The target is a DUF488 domain-containing protein from Candidatus Bathyarchaeota archaeon.

Target sequence: MVKVYTIGYAEREISDFINILKKHNVTVLVDIRRFPKSKYPAFEKENLKSILKKNGLKYVFLGESLGGFVKGGYEKYMKTQKFRDGFKVLLDLIEKETVMLMCREKKAKYCHRRFIANLLEKLGVKVIHL

Starting antibody Fv, numbered sequentially along each chain: VH: EVQLVQSGAEVKKPGSSVKVSCKASGGSISKHRISWVRQAPGQGLEWMGVIIHINDLINYAQKFQGRVTITADESTSTAYMELSSLRSEDTAVYYCARIEYDSETGISIEYWGQGTLVTVSS VL: NFMLTQPHSVSESPGKTVTISCTRSSGSIGRMPVQWYQQRPGSAPTTVIYDNDKRASGVPDRFSGSIDSSSNSASLTISGLKTEDEADYYCQSLDVSNIVNVFGGGTKLTVL

Backbone model:
């Protein structure tokens, strides 16, 4: 059965974060942050991409299409073509890879990833929040 | 306890349109995937398209692209399938089907409507 | 895009066991859940197996579903065949990349 993992980097050291990805045999991290910046240098987009590459892991940025902080709320945004284009890229990755979705928030219920997870589940994809 | 009740049989002339309704009793359709499937006499099941209502995520089988429109109305818990430019080959029983998902238990059972016979004859 | 291929027909005697195959042309069978539907003449289809191997409510335990990754196929197995099992059987799975429901061509089961 196809599975997708979700994770938030808040309260996690980068080494622990990488160990979690490896433990679950994740092959690609999909960054869904609208603004892929962090006060923690390891989680800045380019640094994170480099660290993942050194660990044999792929990085894909989908924050422009799947990111939060959208006018009118995320559920309304999910009806836009921009979301659907990004979601299609995500579905193509899910077909081929073991995917981890990432944003900042520790708990999925405080993050727009919960809406993406609900949509994936309606398509029959199992989603695991770490 | 989910029941899908479809609109009644219709007789149509070639070139016209038909709109079949599928009403869910016992709940909202917003949590579900609604598929439309047809079956011509003596033939197999043929998928036409799907809607996930909460997102208005819609996809159609290529064969019906341009002739089929699938919609849903959350306020009435009703999904619709409209097929235009009808031909004799469109004579079939049209079914709606619904999958219910639970985040803890995963995929639950798919429910089928009773079917709607559409006859296209001159 | 992938196809699901089923035998056109199968037959077997009452009390025996039959297996209906469903072979996926590309990509791995069973990553997306496989469903099985039964359709008796004049009736709407009903779900007998969902999520690869789970029986729908009210389906006898002589119906079972399985996945064989080596042949890239799903199977519906009916043991202790009864004349009431005579029906058409369809497998189905979602093409997740394209959000397209793919049905097999159907298998006519005859119980002789």
């Amino acid at each position: 059965m196809v599975k997708v993992y979700t994770i938030g980097y808040a309260e996690r050291e980068i080494s622990d974060f990488i160990n979690i990805l490896k433990k679950h045999n994740v092959t690609v991290l999909v960054d869904i942050r609208r603004f892929p910046k962090s006060k923690y240098p390891a989680f800045e987009k380019e640094n994170l991409k480099s660290i993942l590459k050194k660990n044999g892991l792929k990085y894909v940025f989908l924050g422009e299409s799947l990111g939060g902080f959208v006018k009118g709320g995320y559920e309304k945004y999910m009806k836009t073509q921009k979301f659907r284009d990004g979601f299609k890229v995500l579905l193509d990755l899910i077909e081929k890879e073991t995917v981890m979705l990432m944003c900042r928030e520790k708990k999925a219920k405080y993050c727009h990833r919960r809406f993406i997870a609900n949509l994936l589940e309606k398509l029959g994809v199992k989603v695991i929040h770490l | 306890e989910v029941q899908l009740v479809q609109s009644g049989a219709e007789v149509k002339k070639p070139g016209s349109s038909v709109k079949v309704s599928c009403k869910a009793s016992g709940g909202s359709i917003s949590k579900h995937r609604i598929s439309w499937v047809r079956q011509a006499p003596g033939q197999g099941l043929e998928w036409m398209g799907v809607i996930i209502h909460i997102n208005d995520l819609i996809n159609y089988a290529q064969k019906f692209q341009g002739r089929v429109t699938i919609t849903a109305d959350e306020s009435t818990s009703t999904a619709y399938m409209e097929l235009s430019s009808l031909r004799s080959e469109d004579t079939a029983v049209y079914y709606c089907a619904r999958i219910e998902y639970d985040s803890e238990t995963g995929i639950s059972i798919e429910y089928w409507g009773q079917g709607t016979l559409v006859t296209v004859s001159s | 895009n992938f196809m699901l291929t089923q035998p056109h027909s199968v037959s077997e005697s009452p009390g025996k066991t039959v297996t209906i195959s469903c072979t996926r042309s590309s990509g791995s069978i069973g990553r997306m859940p496989v469903q099985w539907y039964q359709q008796r003449p004049g009736s709407a289809p009903t779900t007998v197996i969902y999520d690869n191997d789970k029986r729908a409510s009210g389906v006898p335990d002589r119906f079972s579903g399985s996945i064989d990754s080596s042949s890239n196929s799903a199977s519906l197995t009916i043991s202790g065949l009864k004349t009431e099992d005579e029906a058409d059987y369809y497998c189905q799975s979602l093409d997740v990349s394209n959000i397209v429901n793919v049905f097999g061509g159907g298998t006519k089961l005859t119980v002789l």

All structures and outcomes here are computed predictions, and none has been confirmed by experiment.

## Variant 1

With heavy-chain D56->S + light-chain S97->F in place, predicted binding is far weaker than for the parent, the best design so far. Heavy-chain position 56 loses its salt bridge to target K79. The phenylalanine rests against target E95 but gives up the serine's hydrogen bonds to target K88 and D92, and light-chain R24 loses its salt bridge to that E95. Either mutation could be responsible.

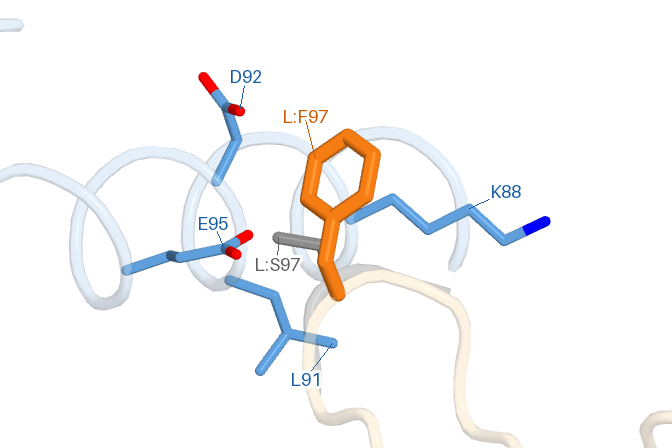
Light-chain S97->F, with the old side chain gray, the new one orange, and target K88, L91, D92 and E95 blue. The close-ups each come from a single predicted structure, whose polar contacts are dashed; a bond that most other predictions lack is treated as absent in the text.

## Variant 2

Once light-chain G30->Y + D51->A + S97->G is made, the antibody is predicted to bind far more loosely. The tyrosine adds a backbone hydrogen bond to target M1, which the replaced aspartate only grazed. Glycine loses the bonds to target K88 and D92, so suspicion again falls on light-chain position 97.

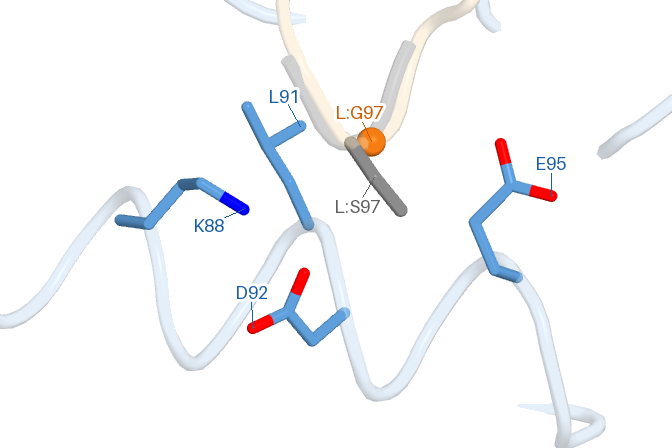
Light-chain S97->G beside target K88, L91, D92 and E95.

## Variant 3

If heavy-chain K31->R + N55->Y + light-chain G30->T is introduced, binding is expected to improve, and this becomes the parent. The tyrosine keeps the asparagine's contacts with target R84 and L119 and also reaches M78 and K122, whose long side chains plausibly suit an aromatic ring. The arginine's backbone bonds to target K122, while the threonine only brushes the target. Heavy-chain D56 loses its salt bridge, which therefore seems dispensable.

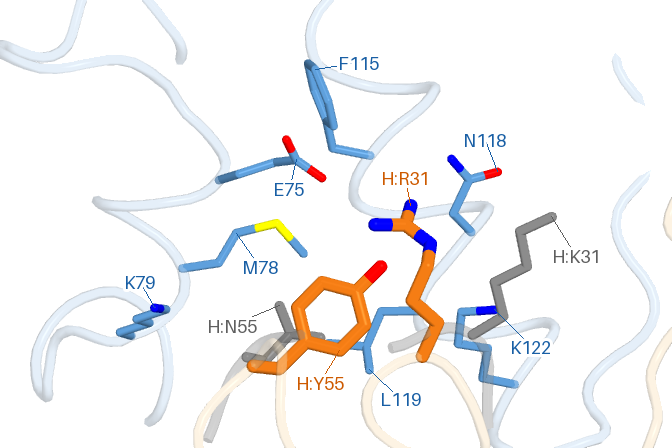
Heavy-chain N55->Y + K31->R near target M78, N118, L119 and K122.

## Variant 4

With heavy-chain R31->K + I99->R in place, modelled binding is stronger, and both mutations are carried forward. The restored lysine keeps the backbone bond to target K122. Where isoleucine made no lasting contact, the longer arginine donates hydrogen bonds to the backbone of target E121 and K122, though their contribution is not isolated.

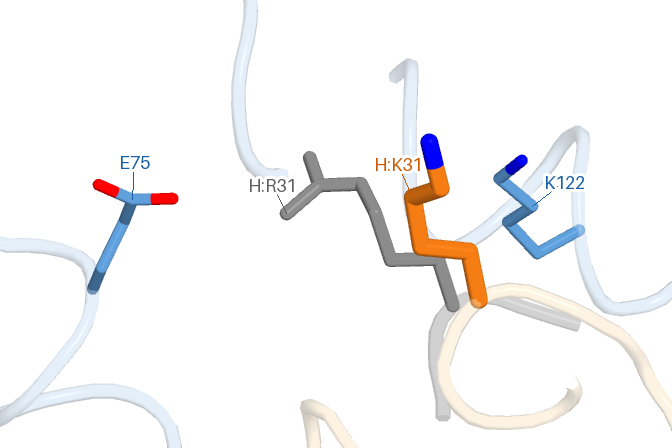
Heavy-chain R31->K with target E75 and K122.

## Variant 5

Once heavy-chain R33->F + Y101->N + light-chain D51->K is made, the antibody is predicted to bind more loosely, and the parent stays. Phenylalanine touches target L123 but cannot replace the arginine's hydrogen bond to its backbone. Asparagine meets target K122 but loses the tyrosine's bond and packing with target E121, perhaps because it is too short. The lysine retains contact with target M1.

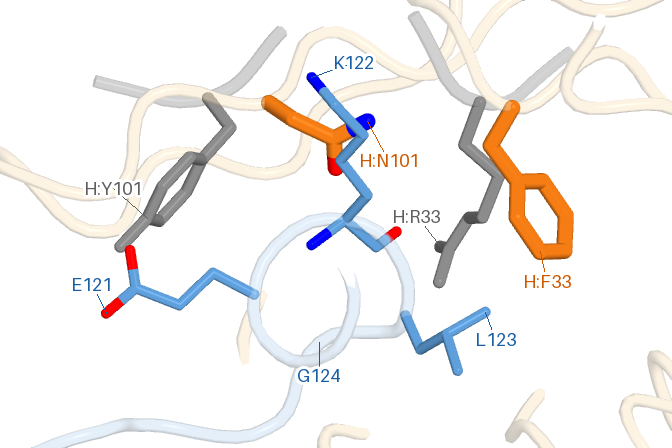
Heavy-chain R33->F + Y101->N beside target E121, K122, L123 and G124.

## Variant 6

If heavy-chain D56->S + light-chain R31->T is introduced, predicted binding stays about the same, so the parent is kept. Serine preserves the contacts with target K79 and R84, which points to light-chain S97->F as the trouble in variant 1. Threonine loses the arginine's bonds to the backbone of target I94, E95 and E97; the contacts do not explain why this costs so little.

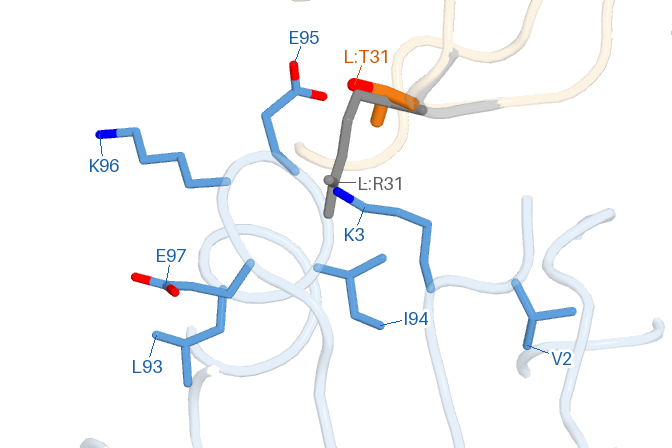
Light-chain R31->T near target V2, I94, E95, K96 and E97.

## Variant 7

With heavy-chain R33->K + light-chain S97->T in place, computed binding is about the same, and neither is kept. Lysine still bonds to the backbone of target L123. Threonine bonds through its backbone to target K88, where the parent's serine bonds to target D92. Both mutations conserve the side chain's character, which probably explains the tolerance.

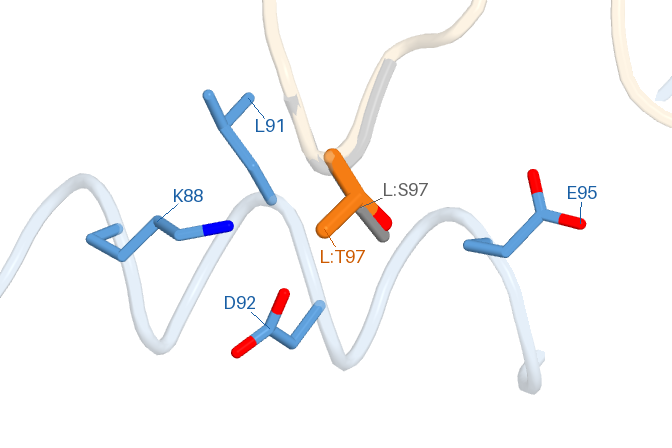
Light-chain S97->T beside target K88, L91, D92 and E95.

## Variant 8

Once heavy-chain D56->G + light-chain D51->N + S97->D is made, the antibody is predicted to bind far more loosely. The complex cannot be modelled reliably, so the new contacts are unknown. One possible cause is repulsion, since an aspartate replaces the serine that bonded to the acidic target D92.

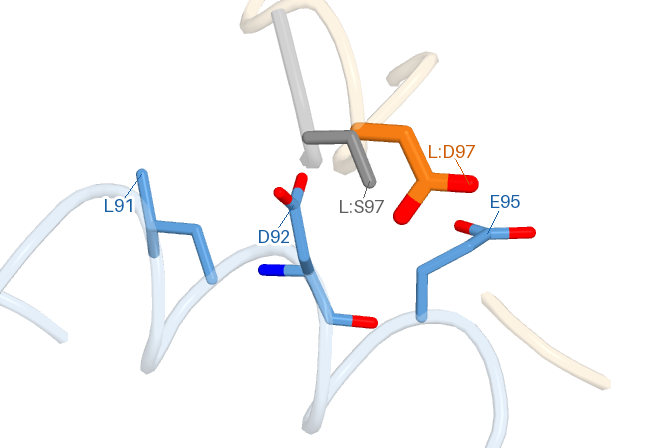
Light-chain S97->D laid onto the parent's pose, with target L91, D92 and E95.

## Variant 9

If light-chain G27->N + T30->V + V96->T is introduced, binding is expected to weaken. Light-chain position 30 keeps its backbone bond to target V2, and both N27 and T96 gain hydrogen bonds to target E95. However, the packing of light-chain V96 against target L91, I94 and E95 disappears, suggesting that polar bonds compensate poorly for hydrophobic contact here.

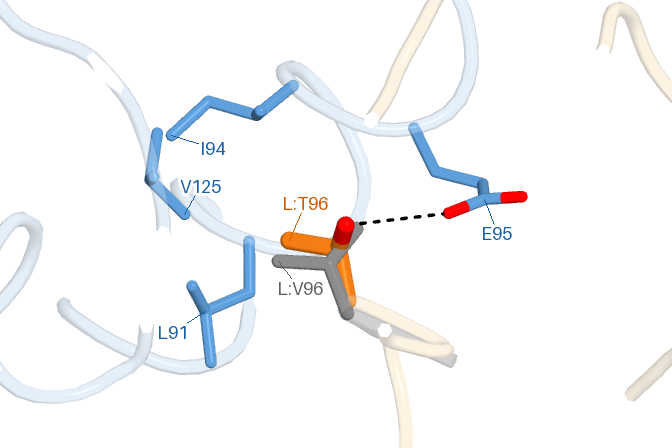
Light-chain V96->T among target L91, I94, E95 and V125.

## Variant 10

With heavy-chain I109->K + light-chain N101->Y in place, predicted binding is stronger, giving a new parent. Neither original residue contacts the target consistently, nor does the lysine. The tyrosine reaches the backbone of target L123 with its hydroxyl, and heavy-chain R33 gains a bond to the backbone of target K122. The tyrosine seems the likelier contributor, but is not tested alone.

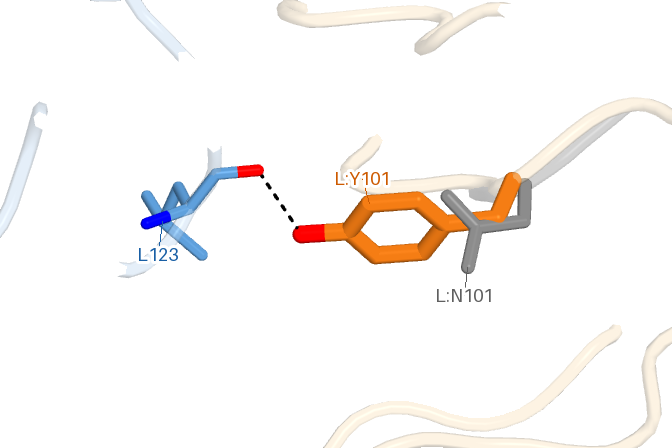
Light-chain N101->Y beside target L123.

## Variant 11

Once heavy-chain R33->L + Y55->E is made, the antibody is predicted to bind much as before, and the parent stands. Leucine loses the bonds to the backbone of target K122 and L123. Glutamate gives up target M78 and N118 but keeps R84 and L119, and its new salt bridge with target K122 may offset the losses.

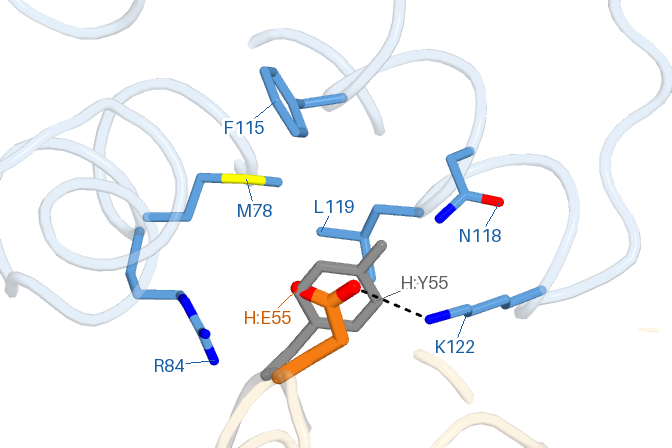
Heavy-chain Y55->E among target M78, R84, N118, L119 and K122.

## Variant 12

If heavy-chain R99->Q + light-chain N98->Q is introduced, modelled binding stays about the same, and neither is adopted. Removing the arginine sacrifices bonds to target E121 and K122 but also takes a positive charge away from target K126, so the effects may cancel. Light-chain position 98 merely skims target K88 with either residue.

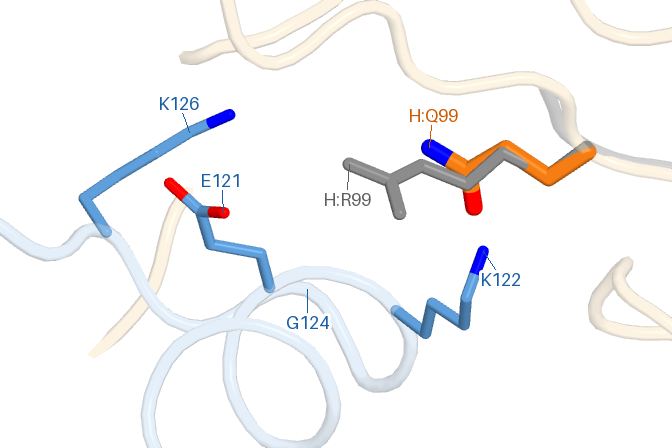
Heavy-chain R99->Q near target E121, K122, G124 and K126.

## Variant 13

With heavy-chain D56->G + R99->K in place, predicted binding is about the same as for the parent, which is retained. Glycine loses contact with target K79 but keeps the bond to target R84, which needs only its backbone. Lysine makes no persistent contact, again suggesting that the arginine's bonds bring little net benefit in this parent.

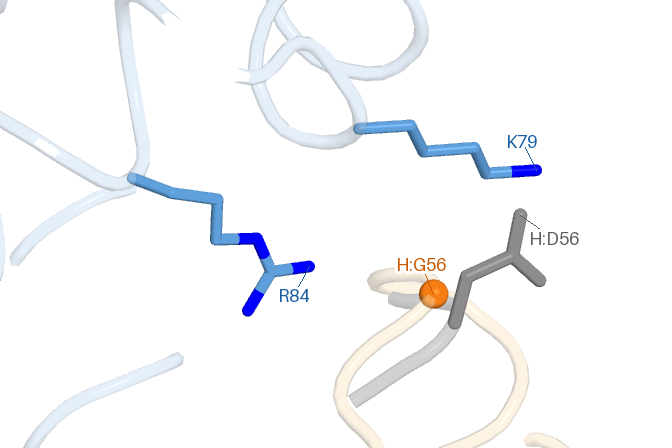
Heavy-chain D56->G with target K79 and R84.

## Variant 14

Once heavy-chain I52->D + light-chain L94->V is made, the antibody is predicted to bind far more loosely. Aspartate trades the isoleucine's packing against target K122 and L123 for a salt bridge to K122, and heavy-chain K31, R33 and Y55 each lose a hydrogen bond. Light-chain position 94 has only marginal contact either way, so placing a charge at a nonpolar contact is the likelier cause.

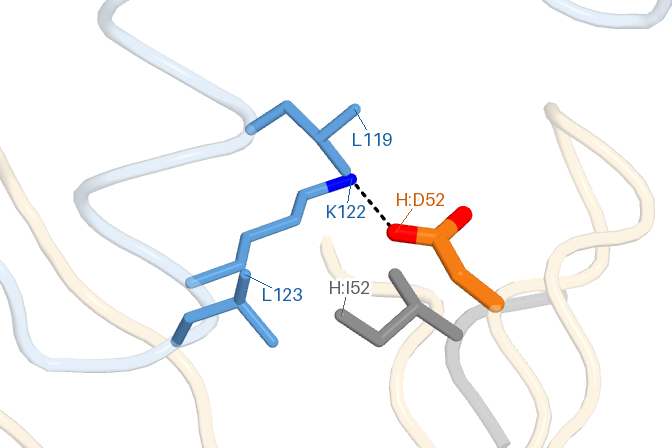
Heavy-chain I52->D beside target L119, K122 and L123.

## What the target wants

The best design is variant 10, predicted to bind far more strongly than the start. It carries heavy-chain N55->Y + I99->R + I109->K and light-chain G30->T + N101->Y.

Final sequence: VH: EVQLVQSGAEVKKPGSSVKVSCKASGGSISKHRISWVRQAPGQGLEWMGVIIHIYDLINYAQKFQGRVTITADESTSTAYMELSSLRSEDTAVYYCARREYDSETGISKEYWGQGTLVTVSS VL: NFMLTQPHSVSESPGKTVTISCTRSSGSITRMPVQWYQQRPGSAPTTVIYDNDKRASGVPDRFSGSIDSSSNSASLTISGLKTEDEADYYCQSLDVSNIVYVFGGGTKLTVL

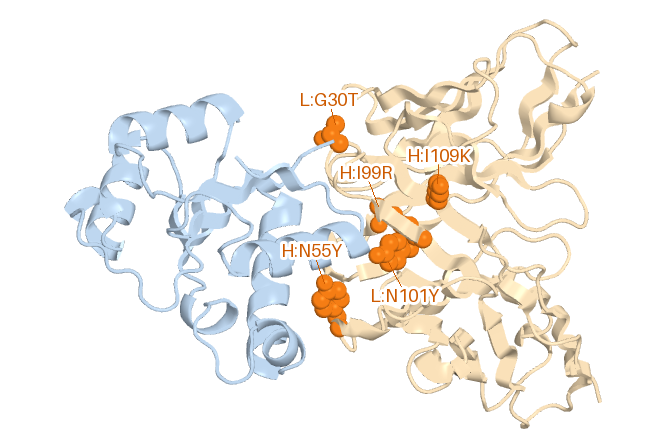
The final complex, with the target pale blue, the antibody pale orange and side chains that differ from the start as orange spheres.

Because mutations come in groups, preferences at single positions remain inferences. Around target L119, K122 and L123, the predictions favor a hydrophobic residue at heavy-chain 52, tyrosine or possibly glutamate at heavy-chain 55, and a long hydrogen-bond donor such as tyrosine at light-chain 101. They also favor keeping heavy-chain Y101 against target E121. Along the target helix from K88 to E95, they favor nonpolar valine at light-chain 96 and a small hydroxyl side chain, serine or threonine, at light-chain 97.

Heavy-chain 33, 56 and 99 and light-chain 31 tolerate some substitution despite their hydrogen bonds. The predictions argue against an acid at heavy-chain 52, a polar residue at light-chain 96, and phenylalanine, glycine or aspartate at light-chain 97.